# Reading a minibinder interface on an ACT domain

A phenylalanine stands out on one helix of our target, an ACT domain-containing protein. It belongs to a hydrophobic patch that runs alongside the edge of a β-sheet.

Target sequence: MQTQDRGHAPHSSTLSPRPSGSPRRKRKALPTQCFSVQALADPGTLPRVIGVFAKRGLVPSRLHAHRAPADRKDLVVDIHLADTDTEQARLIAQELRRQFCVEAVLVAEQQDVPHDR

Starting minibinder, 71 residues: SDEAVRAAIDAISRDLSPEQARRLRRIYRDVKASAFGSDGDWDVVVEFDPDDDPRLLDLLGYILYLLFALA

The predicted pose of the binder on its target:
Amino acid sequence: MQTQDRGHAPHSSTLSPRPSGSPRRKRKALPTQCFSVQALADPGTLPRVIGVFAKRGLVPSRLHAHRAPADRKDLVVDIHLADTDTEQARLIAQELRRQFCVEAVLVAEQQDVPHDR
Amino acid sequence: SDEAVRAAIDAISRDLSPEQARRLRRIYRDVKASAFGSDGDWDVVVEFDPDDDPRLLDLLGYILYLLFALA
């Protein structure tokens, strides 16, 4: 099903004034990607995981690092990165998985709430 | 320890706007409280603006390294 881009519409009425001549293009908002990084509970883990994003100039919207209880051997780092497509997320996840301290990386795309389209 | 973290914050702050420098110091305060305020837990949450300087990430990594090592 095609979605109408709001650039313009052939609209003679004044209820929704949109310029005509919208190009045949669709713009989709890029999703937020959520990385869940399971890693060694070691102080060096945090700068290594964060560094993957920093060296790419990517500022996450949220970072959550936790280990509970403190005697667990695992540190979990959850990172939300806005405006990131699936291919970029795949490349980031590959780099995260190459870190010696990283045991697993799960990537999930935050879904938009469905609405009438 | 704390002195090294504060020196790093000061060094980075020279290249930041006053608003970004204030934001970095608030992050440090909140992270420090989180890292030492839990019953056997270590639980840190940081939220960033899209406009934040990526160098804040390197500093955060260093802060978290030091705080985790002290815990």
């Amino acid at each position: 099903m095609q979605t109408q881009d709001r650039g313009h519409a052939p609209h003679s009425s004044t209820l929704s004034p949109r310029p005509s001549g919208s190009p045949r293009r669709k713009r989709k908002a890029l999703p937020t990607q959520c990385f869940s990084v399971q890693a060694l509970a070691d102080p060096g883990t945090l700068p290594r995981v964060i560094g993957v994003f920093a060296k790419r100039g990517l500022v996450p919207s949220r970072l959550h690092a936790h280990r509970a209880p403190a005697d667990r051997k695992d540190l979990v780092v959850d990172i939300h990165l806005a405006d990131t497509d699936t291919e970029q997320a795949r490349l980031i996840a590959q780099e995260l998985r190459r870190q010696f301290c990283v045991e697993a990386v799960l990537v999930a795309e935050q879904q938009d709430v469905p609405h009438d389209r | 320890s704390d002195e090294a973290v504060r020196a790093a914050i000061d060094a980075i702050s020279r290249d930041l706007s006053p608003e970004q420098a204030r934001r970095l110091r608030r992050i440090y305060r909140d992270v420090k409280a989180s890292a030492f305020g839990s019953d056997g837990d270590w639980d840190v949450v940081v939220e960033f603006d899209p406009d934040d300087d990526p160098r804040l990430l390197d500093l955060l990594g260093y802060i978290l390294y030091l705080l985790f090592a002290l815990a």

The binder meets this site in two ways. Its strand, positions 42 to 48, forms backbone hydrogen bonds with target S61, L63, A65 and R67. Its third helix lies against the target helix that runs from P43 to A54 and carries that phenylalanine, F53.

All structures and outcomes here come from computational prediction, with no assay behind them. Each variant is built on the best design so far and compared with it, and substitutions always refer to the binder.

## 1. Positions 57 and 68

In the variant with L to F at position 57 and F to W at position 68, the predicted bond with the target is stronger than in the starting design.

Both sit on the third helix. Binder F57 keeps target I50, F53 and P60, and exchanges A54 and V59 for L63. Binder W68 keeps the old ring's neighbours and also reaches target L75. Larger aromatics plausibly fill this hydrophobic surface better, though neither can be credited alone. Both are carried forward.

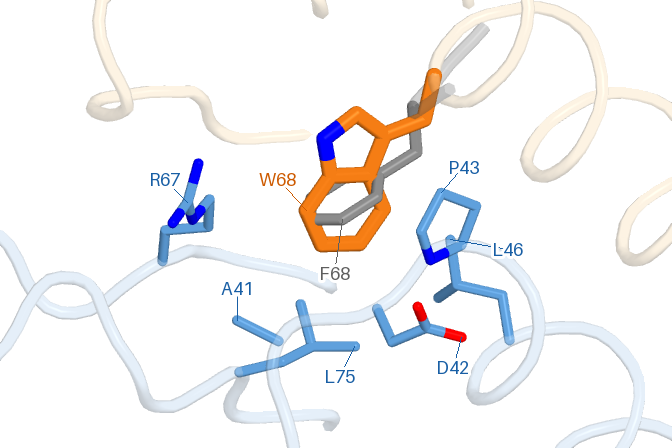
F to W at position 68, old side chain gray and new orange, with target residues including P43, L46, R67 and L75 in blue. Throughout, dashed lines are the polar contacts of just the one model drawn; some don't hold up in repeat predictions, and the text doesn't count them.

## 2. Positions 48 and 57

If the binder is given F to I at position 48 and F to Y at position 57, it will likely bind much worse.

Binder F48, at the strand's end, rests on target V59, while binder F57 occupies the hydrophobic patch. The variant cannot be placed reliably, so we can only suspect that removing one ring and adding a hydroxyl to the other spoils the packing.

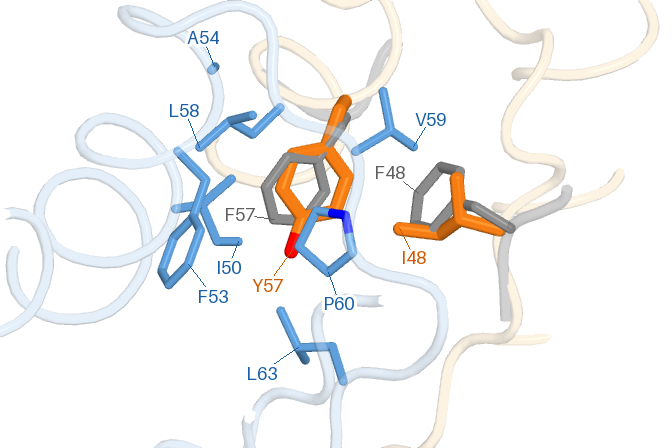
F to I at position 48 and F to Y at position 57, near target I50, F53, V59 and P60.

## 3. Positions 40 and 65

The variant with G to V at position 40 and Y to S at position 65 may well, by prediction, bind less tightly than the best design so far.

Loop position 40 only grazes target R67 either way. Binder Y65 covers target P43, G44 and P47, whereas serine reaches just P47. Lost coverage is a reasonable explanation, although the valine may contribute.

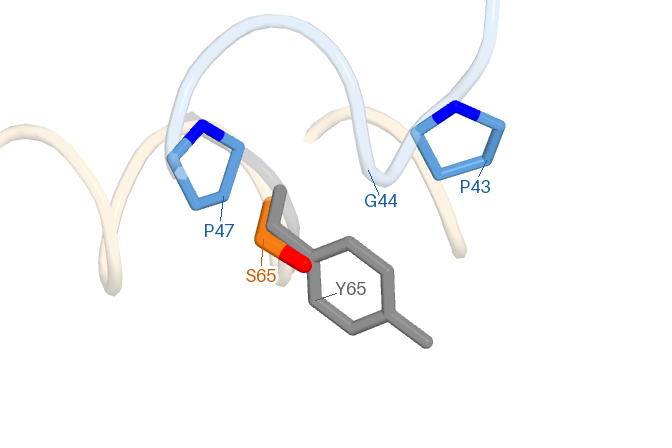
Y to S at position 65, beside target P43, G44 and P47.

## 4. Positions 60 and 61

With L to E at position 60 and G to N at position 61, the computed bond is far weaker than in the best design so far.

Binder L60 touches target I50 and L63, and binder G61 lies close to target P47 and I50. No dependable arrangement emerges for the variant. Charged and polar groups probably give up water here without finding partners in return.

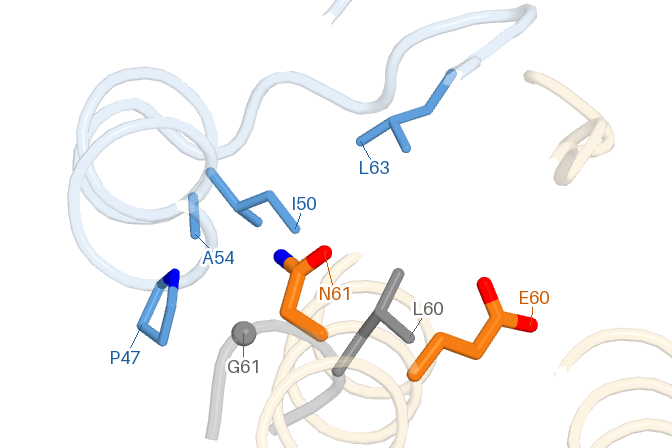
L to E at position 60 and G to N at position 61, near target P47, I50 and L63.

## 5. Positions 40 and 68

Given G to Y at position 40 and W to Y at position 68, the binder is expected to bind much worse.

The loop tyrosine finds no lasting contact. Binder Y68 loses target L46 and L75, both of which tryptophan reaches, suggesting that a smaller, more polar ring fills this pocket poorly.

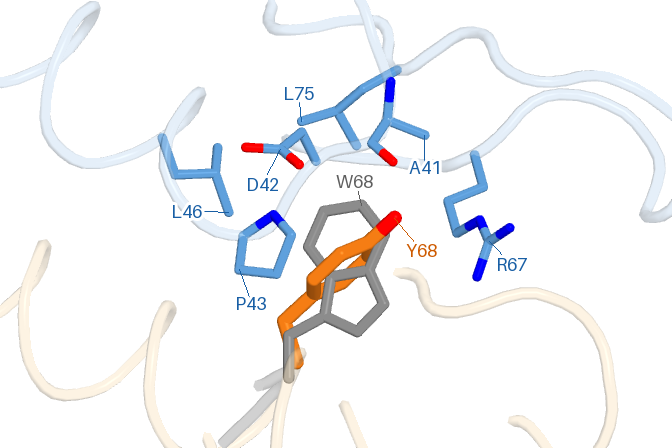
W to Y at position 68, among target P43, L46, R67 and L75.

## 6. Positions 54 and 60

The variant with P to L at position 54 and L to E at position 60 is predicted to bind far less tightly.

The binder shifts on the target. Its position 54 moves from target V59 to A54 and G57, and its E60 loses leucine's contacts with target I50 and L63. Charge again seems unsuited here, but losing the proline may matter too.

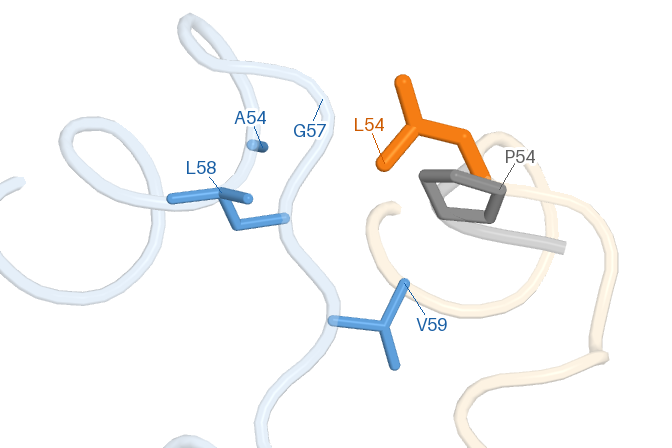
P to L at position 54, near target A54, G57 and V59.

## 7. Positions 15, 42, 43 and 45

Here we have D to E at position 15, W to L at position 42, D to N at position 43 and V to T at position 45. The modelled bond is stronger than in the best design so far.

Position 15, in the first helix, makes no stable target contact. Binder L42 gives up tryptophan's packing but retains the backbone bond to target R67. The hydrogen bond to target H64 passes from binder position 43 to T45, while binder V44 gains a backbone bond to that histidine and packing against target A65. The strand may simply sit better. All four substitutions are carried forward.

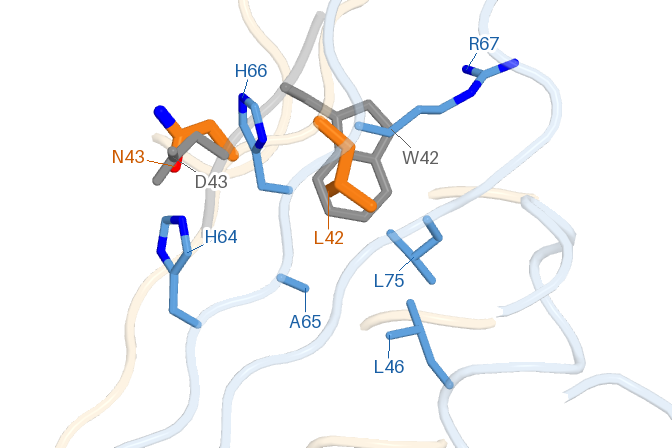
W to L at position 42 and D to N at position 43, along target H64, A65, H66 and R67.

## 8. Positions 41 and 42

If the binder is given D to K at position 41 and L to F at position 42, it is expected to bind worse.

Binder D41, in the loop, touches target A68 and hydrogen-bonds to the backbone of target A70; lysine does neither. Binder F42 adds packing on target L46, A65 and L75, but the bonds from binder V44 and T45 to target H64 give way to one from N43. The added packing apparently does not repay the losses.

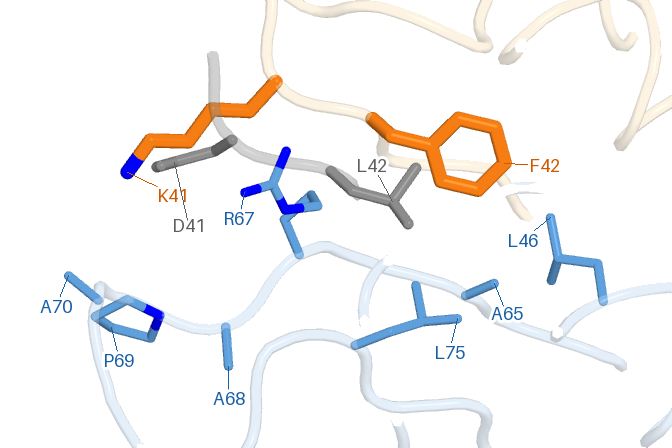
D to K at position 41 and L to F at position 42, near target L46, A68, A70 and L75.

## 9. Positions 44 and 57

The variant with V to S at position 44 and F to I at position 57 is computed to bind much less tightly.

Binder V44 lies against target A65, and binder F57 against the patch around target F53. The variant's placement is uncertain, but both substitutions remove hydrophobic surface, which could loosen strand and helix together.

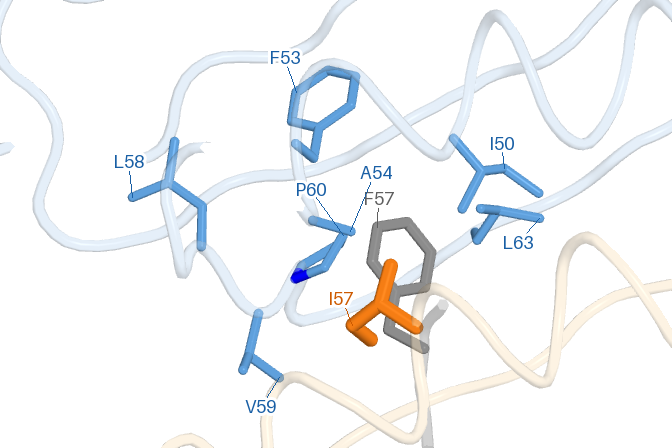
F to I at position 57, facing target I50, F53, P60 and L63.

## 10. Positions 58 and 60

With D to W at position 58 and L to F at position 60, the predicted bond is weaker than in the best design so far.

Binder W58 extends beyond target A54 to G51 and K55, and binder F60 presses on target I50 and L63, which leucine now only brushes. Meanwhile binder F57 loses target F53. Added bulk may disturb a neighbour's fit even while it makes new contacts.

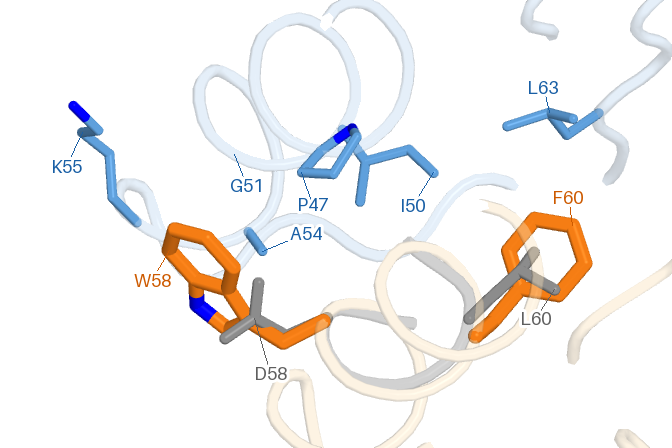
D to W at position 58 and L to F at position 60, near target I50, A54, K55 and L63.

## 11. Positions 41, 44, 48 and 57

Given D to N at position 41, V to T at position 44, F to Y at position 48 and F to W at position 57, the binder is predicted to bind far worse.

The original residues all touch the target, from its A70 loop to its F53 patch. With no trustworthy complex, the cause stays open; added polarity along the strand and crowding at position 57 are both candidates.

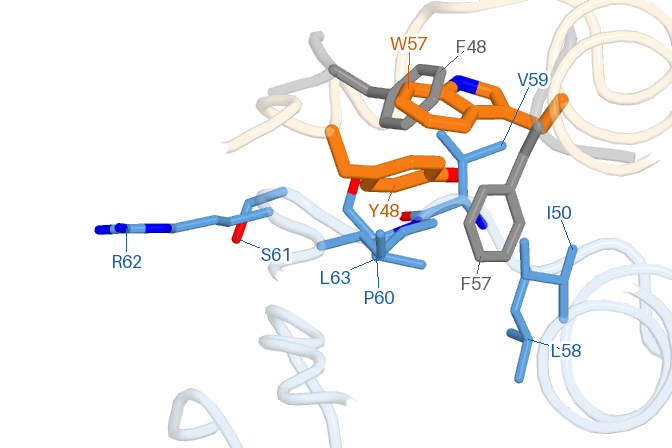
F to Y at position 48 and F to W at position 57, overlaid on the earlier design's pose near target I50, V59, P60 and L63.

## 12. Positions 41, 43, 44 and 46

This variant combines D to Y at position 41, N to W at position 43, V to Y at position 44 and V to L at position 46. It is expected to bind far less tightly.

The replaced residues follow the target from L63 to A70, and every replacement is larger. Such bulk might obstruct strand pairing, though the modelled complex is too uncertain to show it.

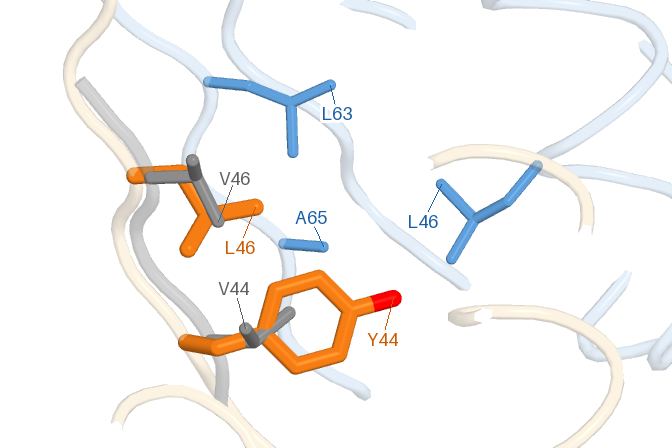
V to Y at position 44 and V to L at position 46, beside target L46, L63 and A65.

## 13. Positions 41 and 57

With D to Y at position 41 and F to Y at position 57, the modelled bond is much weaker.

Binder Y41 touches target P69 but lacks aspartate's bond to target A70. Binder Y57 keeps phenylalanine's contacts and adds target A54. The cost could be the missing loop bond, a hydroxyl in nonpolar surroundings, or both.

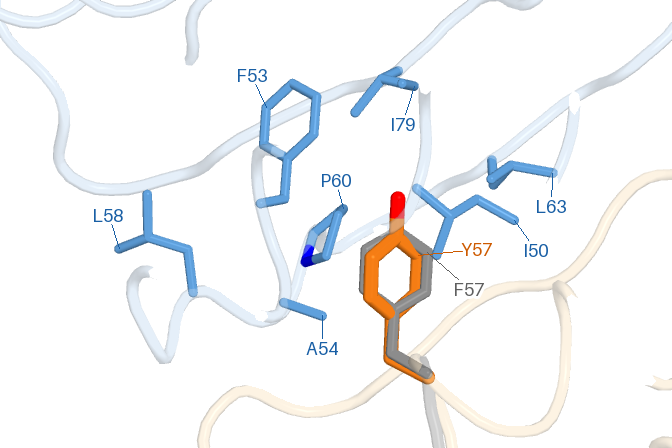
F to Y at position 57, among target I50, F53, A54, P60 and L63.

## 14. Positions 41 and 61

If the binder receives D to E at position 41 and G to M at position 61, it is predicted to bind much worse.

Binder E41 hydrogen-bonds to target H66 instead of A70. Binder M61 lies against target I50, which glycine scarcely meets, while binder F57 loses target F53 and binder Y65 loses target G44. Methionine may wedge the helices apart.

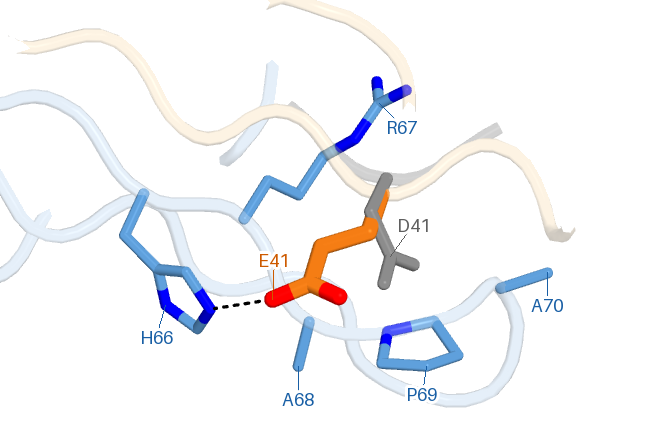
D to E at position 41, near target H66, A68 and A70.

## 15. Positions 12 and 65

The variant with I to L at position 12 and Y to E at position 65 may well, by prediction, bind more tightly than the best design so far.

Position 12, in the first helix, has no persistent target contact, and binder E65 touches target P43, G44 and P47 just as tyrosine does. The contacts therefore do not explain the gain. Glutamate might suit the partial positive charge at the start of the target helix, or leucine might help the binder's fold. Both are carried forward.

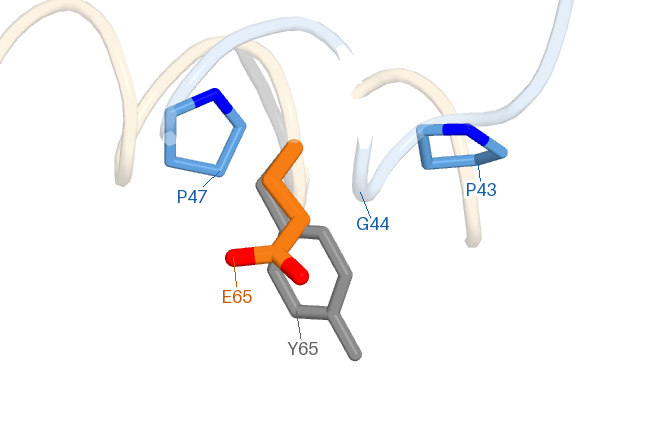
Y to E at position 65, beside target P43, G44 and P47.

## 16. Positions 6 and 54

With R to A at position 6 and P to A at position 54, the computed bond is far weaker.

Position 6 has no regular contact either way. Binder P54 rests on target V59, which alanine hardly reaches; binder F57 also loses target L63, and binder E47 loses target R62. Proline may help seat this end of the helix, consistent with variant 6.

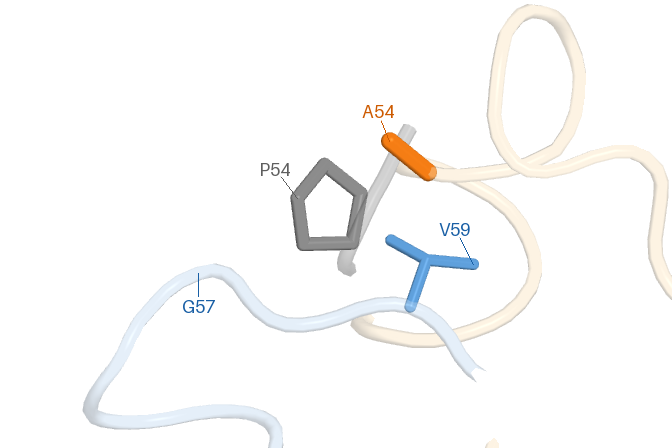
P to A at position 54, near target G57 and V59.

## 17. Positions 43 and 64

Given N to H at position 43 and L to Y at position 64, the binder is expected to bind far worse.

Position 43 still touches target H66. Binder Y64 keeps target L46 and adds L75, but binder V44, P54 and F57 lose target A65, V59 and L63 respectively. Tyrosine may be too large for the space leucine fills.

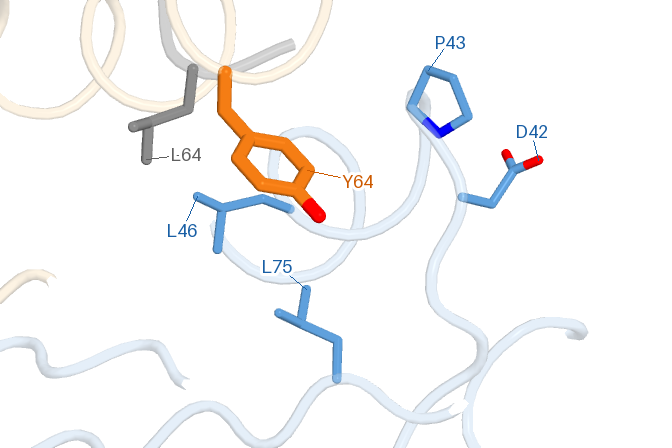
L to Y at position 64, near target P43, L46 and L75.

## 18. Positions 47, 61, 64 and 65

This variant has E to K at position 47, G to H at position 61, L to V at position 64 and E to A at position 65. It is predicted to bind much less tightly.

No reliable binding geometry is found. Lysine could repel target R62, which glutamate touches; histidine could crowd target P47 and I50; and the shorter side chains could uncover target L46 and P43.

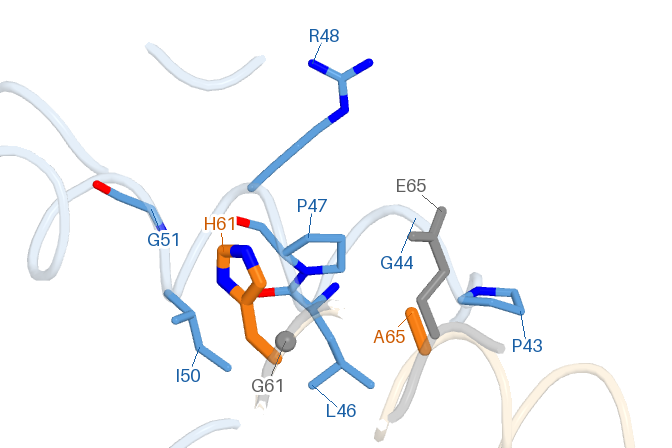
G to H at position 61 and E to A at position 65, overlaid on the earlier design's pose near target P43, P47 and I50.

## 19. Positions 46 and 64

With V to T at position 46 and L to Y at position 64, the predicted bond is far weaker than in the best design so far.

Binder T46 preserves the backbone bond to target L63. Binder Y64 touches target P43 as well as L46, while binder W68 loses that same leucine. As in variant 17, tyrosine seems to displace other contacts, although neither variant isolates it.

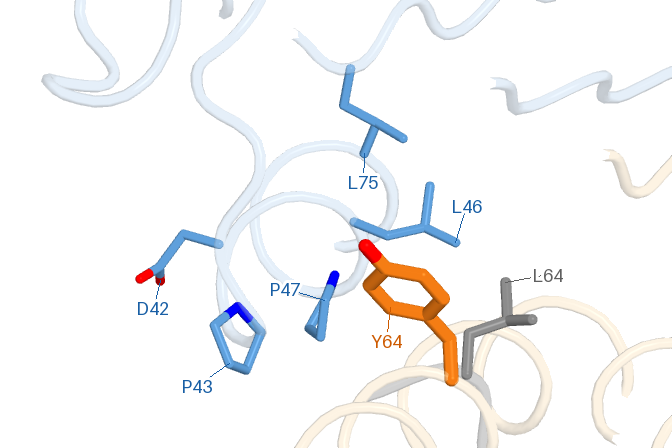
L to Y at position 64, among target P43, L46, P47 and L75.

## The resulting design

The best design overall is variant 15, which also carries the substitutions of variants 1 and 7. Its interface is modelled with confidence, and it is predicted to bind far better than the starting design.

Final sequence: SDEAVRAAIDALSRELSPEQARRLRRIYRDVKASAFGSDGDLNVTVEFDPDDDPRLFDLLGYILELLWALA

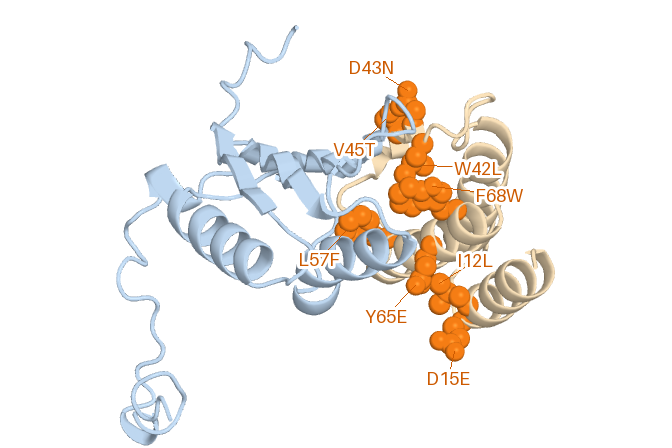
The whole final complex, target pale blue and binder pale orange, with side chains that differ from the start as orange spheres.

## What this target wants

Substitutions always come in groups here, so preferences at single positions are inferences.

The predictions favor a binder strand whose positions 42, 44, 46 and 48 pair with the backbone of target R67, A65, L63 and S61. Modest side chains suit most of it: leucine at 42, asparagine and threonine at 43 and 45, and valines at 44 and 46. At its end, binder E47 meets target R62, and binder F48 covers target V59 and P60. Aspartate is favored at loop position 41, although its contacts are not evident in the final model.

On the binder helix, they favor phenylalanine at 57 against target I50, F53, P60 and L63, and tryptophan at 68 reaching target L46 and L75. These are supported by proline at 54, leucines at 60 and 64, glycine at 61, and a side chain at 65, such as glutamate, long enough to span target P43, G44 and P47.

They disfavor charge at binder position 60, tyrosine at 57, 64 or 68, and extra bulk at 58, 60, 61 or along the strand. Larger residues can add contacts and still lower predicted affinity, so always check what their neighbours lose.